The starting design was a 66-residue helical minibinder that lay with its first two helices against a SnoaL-like domain-containing protein from Paenibacillus. The structures and the effects on binding described here were all computed, not measured.

Target sequence: MNMTGKDIMQVQGTEGAMKEIMREFMESLLEGDTGRWAELFHEEAVFEFPYAPASMIQRLDGKAAIQDYIRHFPELLVIHEFTEPVFYPSSDPDRGVVEFGCRGESVQTGKSYVQSYISVIELKDGRIIHYKDYWNPLAALEALEGGEA

Starting binder: SEEKEEILRFLKNLLILAERHKDNKKRLERVLRWAERVGKEVDDEEARKLYEEVRNRIMELIEENQ

This is the structural model for those sequences.
Amino acid sequence: MNMTGKDIMQVQGTEGAMKEIMREFMESLLEGDTGRWAELFHEEAVFEFPYAPASMIQRLDGKAAIQDYIRHFPELLVIHEFTEPVFYPSSDPDRGVVEFGCRGESVQTGKSYVQSYISVIELKDGRIIHYKDYWNPLAALEALEGGEA
Amino acid sequence: SEEKEEILRFLKNLLILAERHKDNKKRLERVLRWAERVGKEVDDEEARKLYEEVRNRIMELIEENQ
């Protein structure tokens, strides 16, 4: 029994939406296309960094703040690749968890940056309305050690 | 302006990355795409001059990987 491409897309709707959003999230970052990346977010989105040290940004309120933040990220770290993401859907199709990692480097020193992420994501109207970006602060601090602050 | 200073820092960082990875054509091509994305919207004279210098250097490095 063959299903059409349209039928397949409809069956994979909500879970497929989060997977497509994360593919675009990763691809746009690897391409350095921060405008494309920012379009994934709802106008009223909140982006949090629950494990960020006190000296770093803890929370961003609104799409404009999120876009401003991502334009500065490449001044410190460059990501060369992401791992294949692992998705953990919830009973709410607009909420889920994604596990993935990256390999990159410090811009200033070339020190290796290897990171593991757990992202808790909520969607509204097909866009990210809440993103909790959990990562290992020790990996970030080690990669930036010896660079300009 | 703050936006101008951010663009200048970004372009300088791209040059650092290009020189560090001068033997990696695939990474150089990606860095070139990043530079061109910024350069297509640059109106400031100083930033445009730096963009042209950075773009030209990256293209030279890509050519050296033939």

The binder's helix 1 ran from the target's Arg71, His72 and Glu75, past its nonpolar Pro74, Val78 and Val107, to its Glu105. Helix 2 presented Trp34 and a row of arginines to the target's Leu30 to Asp33 stretch and nearby His80.

Trial 1 made the change F10Q in helix 1, where Phe10 had rested on the target's Pro74. It was predicted to boost binding greatly and was kept. Gln10 found no stable partner, but binder Arg30 traded hydrogen bonds to the target's Ile79 and His80 for packing on its Leu30 and a salt bridge with its Glu31. Removing the bulky ring may have let the helices settle differently.

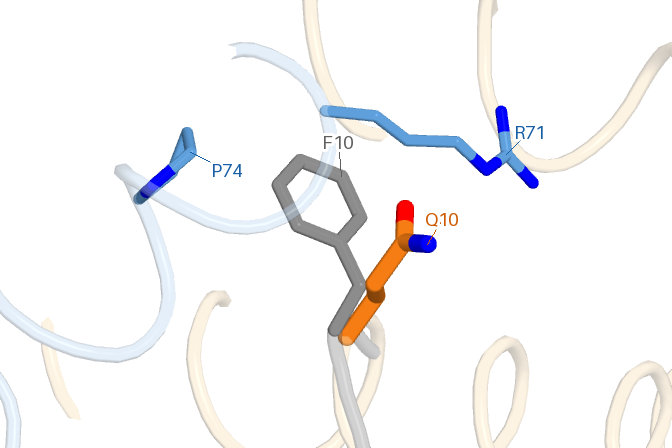
F10Q near target Arg71 and Pro74, with the old side chain gray, the new one orange and the target's residues blue. In every panel, a dashed line is a polar contact in that particular model; the text follows the consensus of the predictions, so the two can differ.

Trial 2 combined R20Y and E41F. Arg20 in helix 1 had formed a salt bridge with the target's Glu105, hydrogen-bonded to its Ser106 and Val107 backbone and touched its Gly110, while Glu41 in helix 2 had no regular contact. The pair was predicted to diminish binding sharply and was dropped. The variant could not be placed reliably on the target. Tyrosine lacks arginine's charge and spread of hydrogen-bond donors, a plausible cause, though E41F may have contributed.

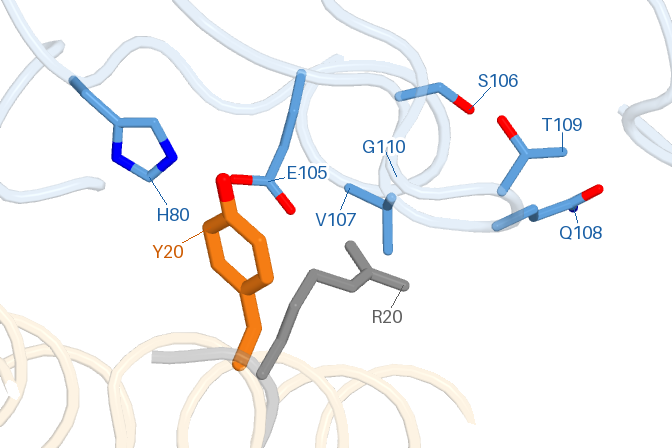
R20Y, overlaid on the earlier pose, beside target His80 and Glu105 through Gly110.

Trial 3 tried H21D in helix 1. His21 had packed against the target's His80 and Glu105 and hydrogen-bonded to the latter. Predicted binding was greatly diminished, so the histidine stayed. No clear binding mode emerged, possibly because a hydrogen-bond partner for the target's glutamate had become a repelling negative charge.

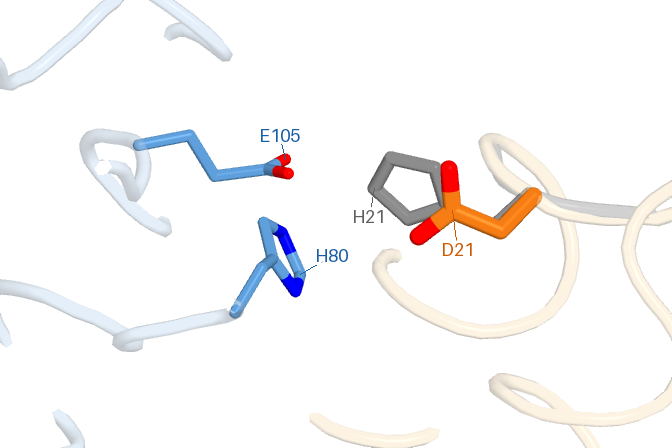
H21D, overlaid on the earlier pose, with target His80 and Glu105.

Trial 4 introduced R9P and N13H in helix 1, where Arg9 had made a salt bridge with target Glu75 and Asn13 had touched target Val107. Together they were predicted to diminish binding severely and were discarded. The binder's placement became uncertain. Proline removes the charge and tends to disrupt a helix, while histidine may have crowded the valine, but the effects could not be separated.

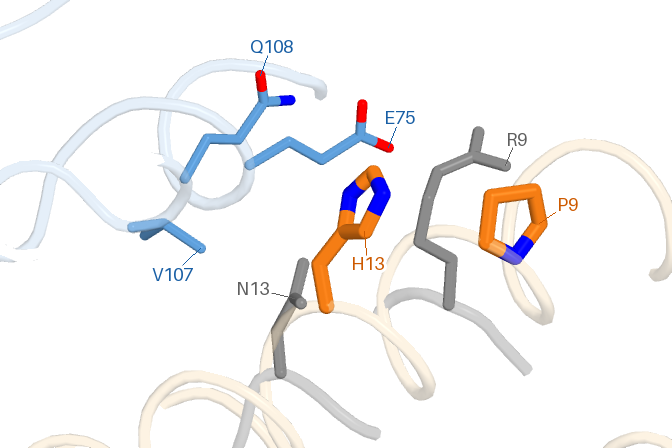
R9P and N13H with target Glu75, Val107 and Gln108.

Trial 5 paired R30L with E41Y in helix 2. Arg30 had packed on the target's Leu30 and Glu31, formed a salt bridge with that glutamate and hydrogen-bonded to the target's His80 backbone. Glu41 had no lasting partner. The prediction was for much diminished binding, and neither change was kept. No convincing complex formed. Leucine can pack but cannot supply arginine's polar interactions, which could explain the loss, although the tyrosine was not tested alone.

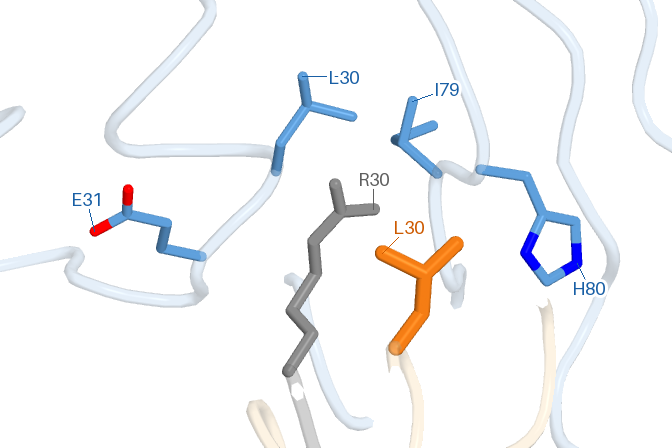
R30L among target Leu30, Glu31, Ile79 and His80.

Trial 6 put E6Y and H21D together in helix 1. Glu6 had formed a salt bridge with target Arg71 but also sat near the like charge of target Glu75, and His21 had contacted target His80 and Glu105. This combination was predicted to boost binding, and both changes joined F10Q in the best design so far. Tyr6 lay against the target's Arg71 and His72 and hydrogen-bonded to the Arg71 backbone. Binder Glu3 took over the salt bridge, Gln10 gained a hydrogen bond to target Glu75, and Leu17 reached target Val107. Asp21 sat near the negative charge of target Glu105. Since H21D alone had fared poorly, the tyrosine apparently more than compensated, perhaps by adding packing while relieving repulsion.

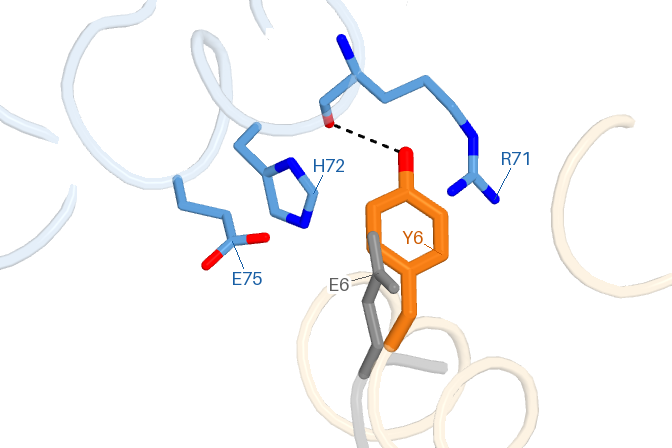
E6Y next to target Arg71, His72 and Glu75.

Trial 7 was L17F, at a helix 1 leucine that had nestled against the target's Val78 and Val107. It was predicted to diminish binding markedly, and Leu17 was retained. The variant had no dependable pose, suggesting that a rigid aromatic ring was too large or poorly shaped for this small nonpolar patch.

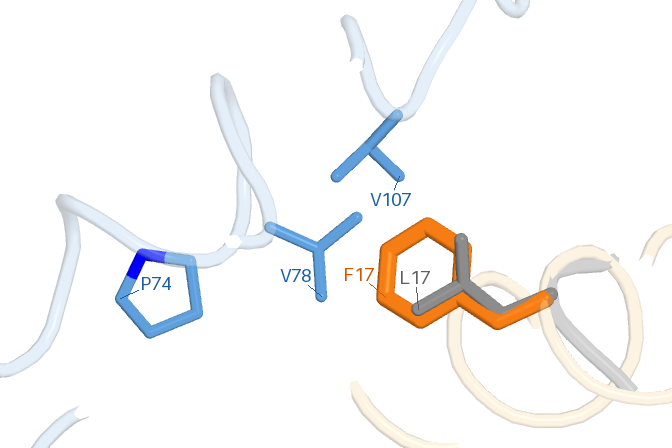
L17F, superimposed on the earlier pose, with target Pro74, Val78 and Val107.

Trial 8 combined Y6E with R30N. Tyr6 had engaged the target's Arg71 and His72, and Arg30 its Leu30, Glu31 and His80. Computed binding diminished steeply, so both changes were set aside. The new contacts could not be resolved. The reversion gave up the aromatic packing, and asparagine is neutral and probably too short to span arginine's partners, so either could have been responsible.

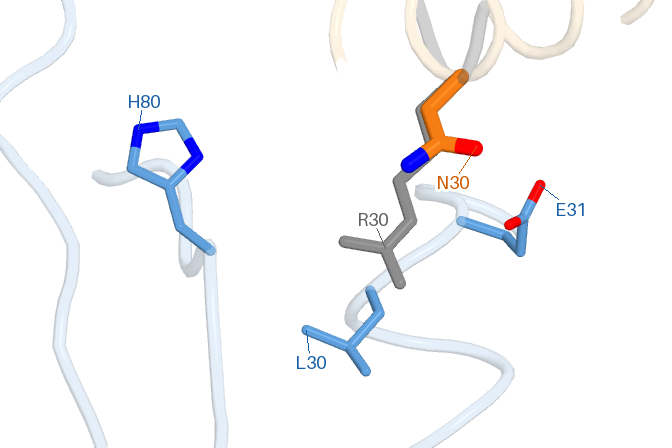
R30N, superimposed on the earlier pose, with target Leu30, Glu31 and His80.

Trial 9 made the change D21E, lengthening the acidic side chain near target Glu105. This was predicted to diminish binding greatly, and Asp21 remained. Glu21 faced the same like charge, while binder Arg27 lost a hydrogen bond to target His80 and binder Arg30 lost its salt bridge with target Glu31. The extra reach may have worsened the repulsion and unsettled helix 2.

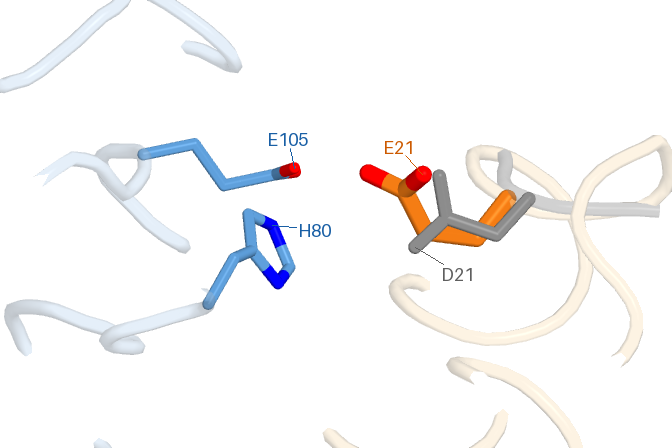
D21E beside target His80 and Glu105.

Trial 10 tested R30K alone, at the arginine linking the target's Leu30, Glu31 and His80 backbone. Binding was predicted to be far diminished, and the change was rejected. The binder had no well-defined position even though its charge was preserved. That suggests the site depended on arginine's flat guanidinium group, which can donate hydrogen bonds across a wider span than lysine's amine.

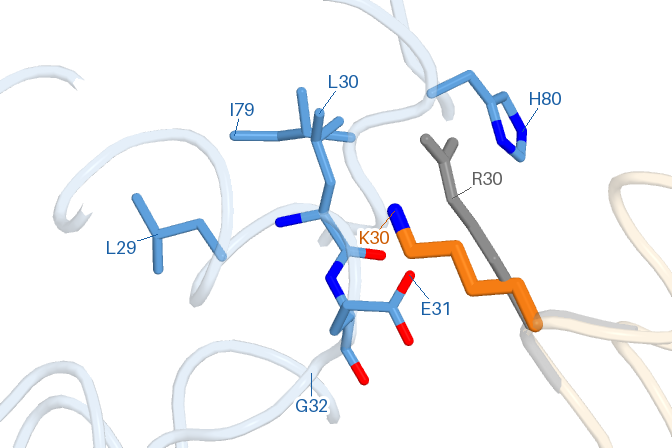
R30K, laid onto the earlier pose, with target Leu29 through Gly32, Ile79 and His80.

Trial 11 brought R30W and R33N into helix 2. Both arginines had formed salt bridges with target Glu31, and Arg30 had also contacted target Leu30 and His80. The changes were predicted to diminish binding heavily and were not carried forward. No trustworthy arrangement was found. Removing both positive charges from around the glutamate was a likely cost, and tryptophan's bulk may have added to it.

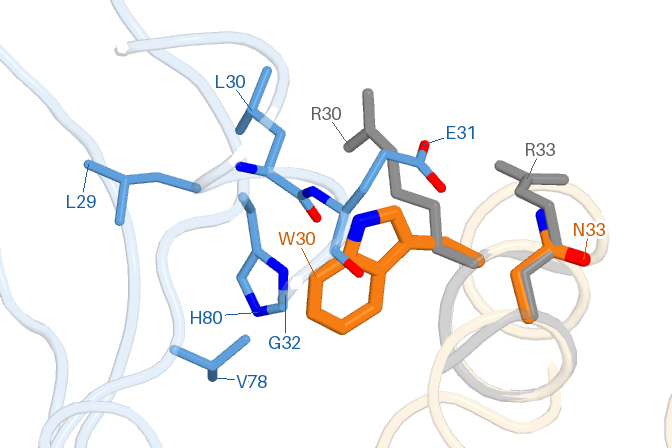
R30W and R33N, laid onto the earlier pose, with target Leu29 through Gly32, Val78 and His80.

Trial 12 tried Y6K and R30A, replacing the ring on the target's Arg71 and His72 and the arginine at its Leu30, Glu31 and His80. Modelled binding was strongly diminished, leaving the best design so far unchanged. The variant's orientation was unclear. Lysine would bring a positive charge toward target Arg71, and alanine could make none of arginine's side-chain hydrogen bonds, so both may have hurt.

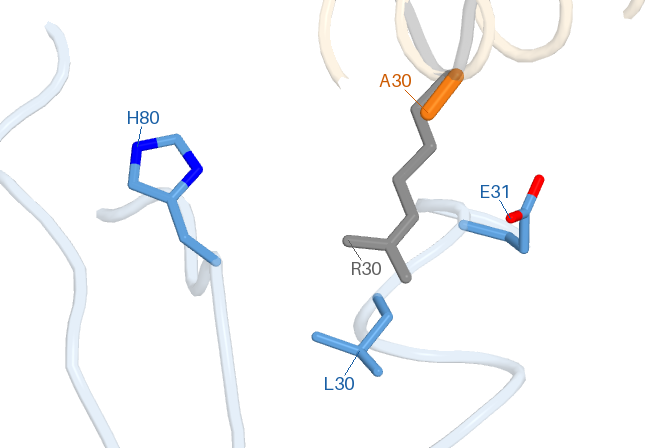
R30A, overlaid on the earlier pose, near target Leu30, Glu31 and His80.

Trial 13 was R37K in helix 2. Arg37 had hydrogen-bonded to the backbone of target Glu31 and leaned on target Asp33. The swap was predicted to diminish binding substantially and was dropped. There was no reliable complex to inspect, but as at binder position 30, arginine's reach and hydrogen-bond geometry seemed to matter beyond its charge.

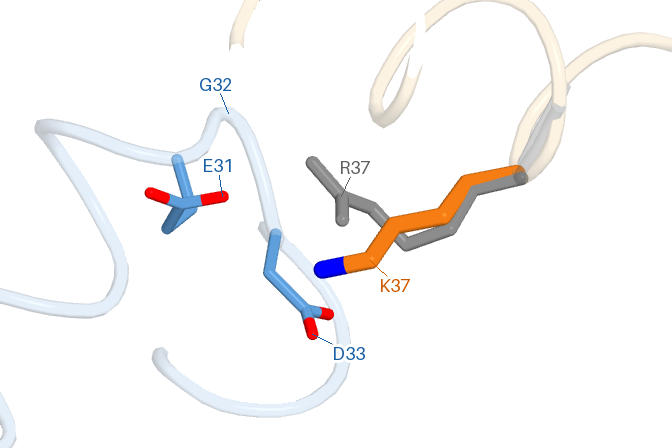
R37K, overlaid on the earlier pose, near target Glu31, Gly32 and Asp33.

Trial 14 combined W34R in helix 2 with R48Y in helix 3. Trp34 had been resting on the target's Gly32 and Pro74, while Arg48 had no persistent contact. The pair was predicted to boost binding, and both entered the best design so far. Arg34 packed against target Glu31 and Gly32, Tyr48 had no stable contact either, and binder Gln10 gained packing on target Glu75. Another positive side chain may have suited this acidic stretch, although Arg34 formed no salt bridge. An indirect effect of Tyr48 was also possible, so neither change could take sole credit.

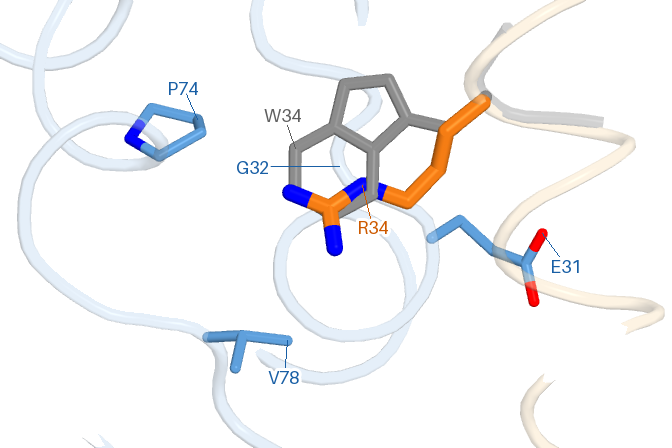
W34R with target Glu31, Gly32, Pro74 and Val78.

Trial 15 made the changes R20M and R33K. Arg20 had held the target's Glu105 and its Ser106 and Val107 backbone, and Arg33 had paired with target Glu31. They were predicted to diminish binding by a wide margin, and both arginines stayed. The binder could not be positioned with confidence. Methionine offers length without charge or side-chain donors, which probably mattered, though the lysine may also have fitted less well.

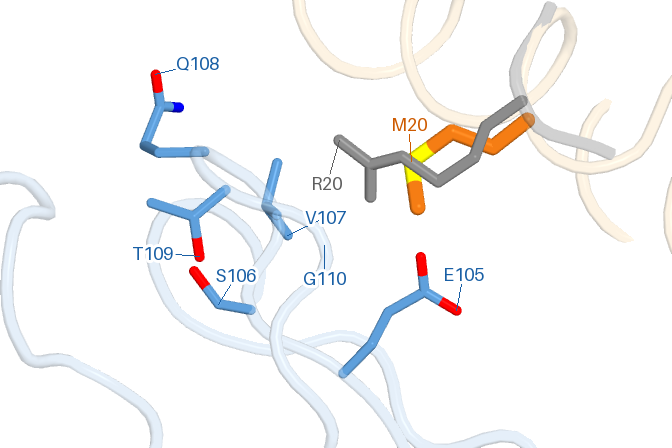
R20M, superimposed on the earlier pose, along target Glu105 through Gly110.

Trial 16 paired R20V with R30I, at the arginines that had gripped the target's Glu105 to Val107 segment and its Leu30, Glu31 and His80, respectively. Greatly diminished binding was predicted, and the variant was discarded. It showed no settled binding mode. These short, beta-branched residues cannot form salt bridges and suit helices less well, so both sites may have suffered.

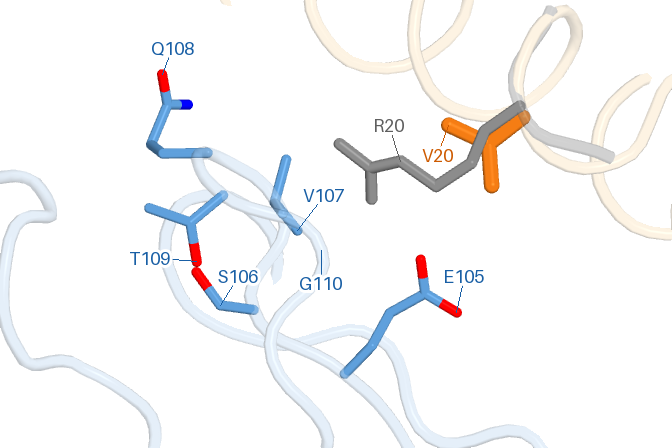
R20V, superimposed on the earlier pose, along target Glu105 through Gly110.

Trial 17 tried R37E, where Arg37 had packed on the target's Glu31 and Asp33 and hydrogen-bonded to the Glu31 backbone. The charge reversal was predicted to diminish binding sharply and was not kept. No credible pose remained. Glutamate cannot donate that hydrogen bond and would probably be repelled by the target's acids. Together with R37K, this pointed to a specific preference for arginine.

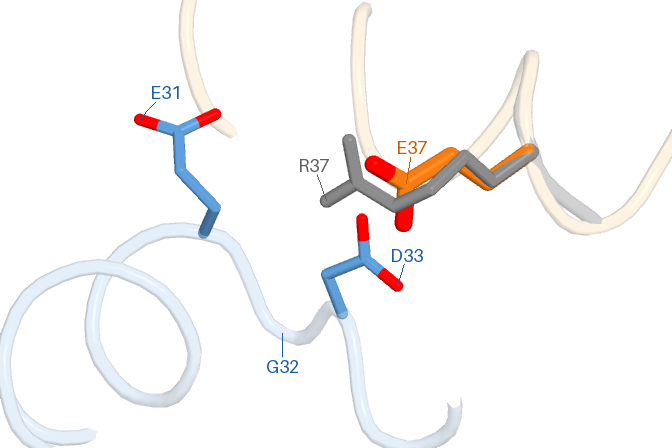
R37E, laid onto the earlier pose, with target Glu31, Gly32 and Asp33.

The best design overall came from trial 14 and carried E6Y, F10Q, H21D, W34R and R48Y. Together, these changes were predicted to boost binding greatly over the start, with a confidently modelled interface.

Final binder: SEEKEYILRQLKNLLILAERDKDNKKRLERVLRRAERVGKEVDDEEAYKLYEEVRNRIMELIEENQ

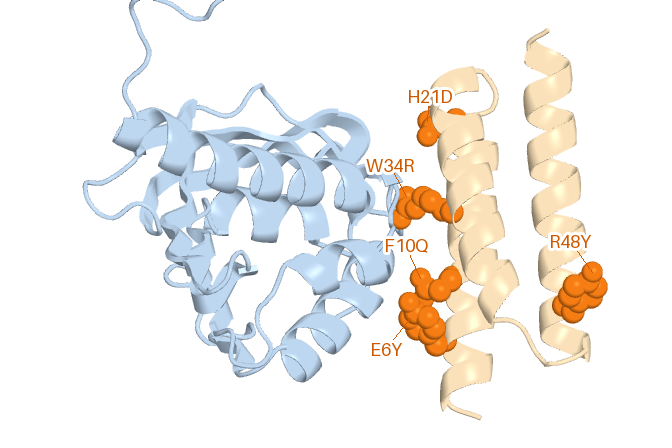
The whole final complex, with the target pale blue, the binder pale orange and the side chains that differ from the start as orange spheres.

Against this target, the predictions favored arginines that meet acidic side chains and exposed backbone together: binder Arg20 at the target's Glu105 to Val107, Arg30 at its Leu30, Glu31 and His80, and Arg37 at its Glu31 and Asp33. The evidence was clearest at binder positions 30 and 37, where even lysine fell far short. Arg20, Arg33 and Arg34 also sat by acidic target residues, but their positions were only changed alongside others. Along helix 1, the predictions preferred tyrosine at 6 against target Arg71 and His72, glutamine over phenylalanine at 10 near target Glu75, and leucine at 17 on target Val78.

The predictions argued against replacing the interface arginines, putting phenylalanine at 17 or placing an acid at 37. An acid at binder position 21, facing target Glu105, also deserved caution: aspartate was tolerated only in company with Tyr6, and glutamate was disfavored even then.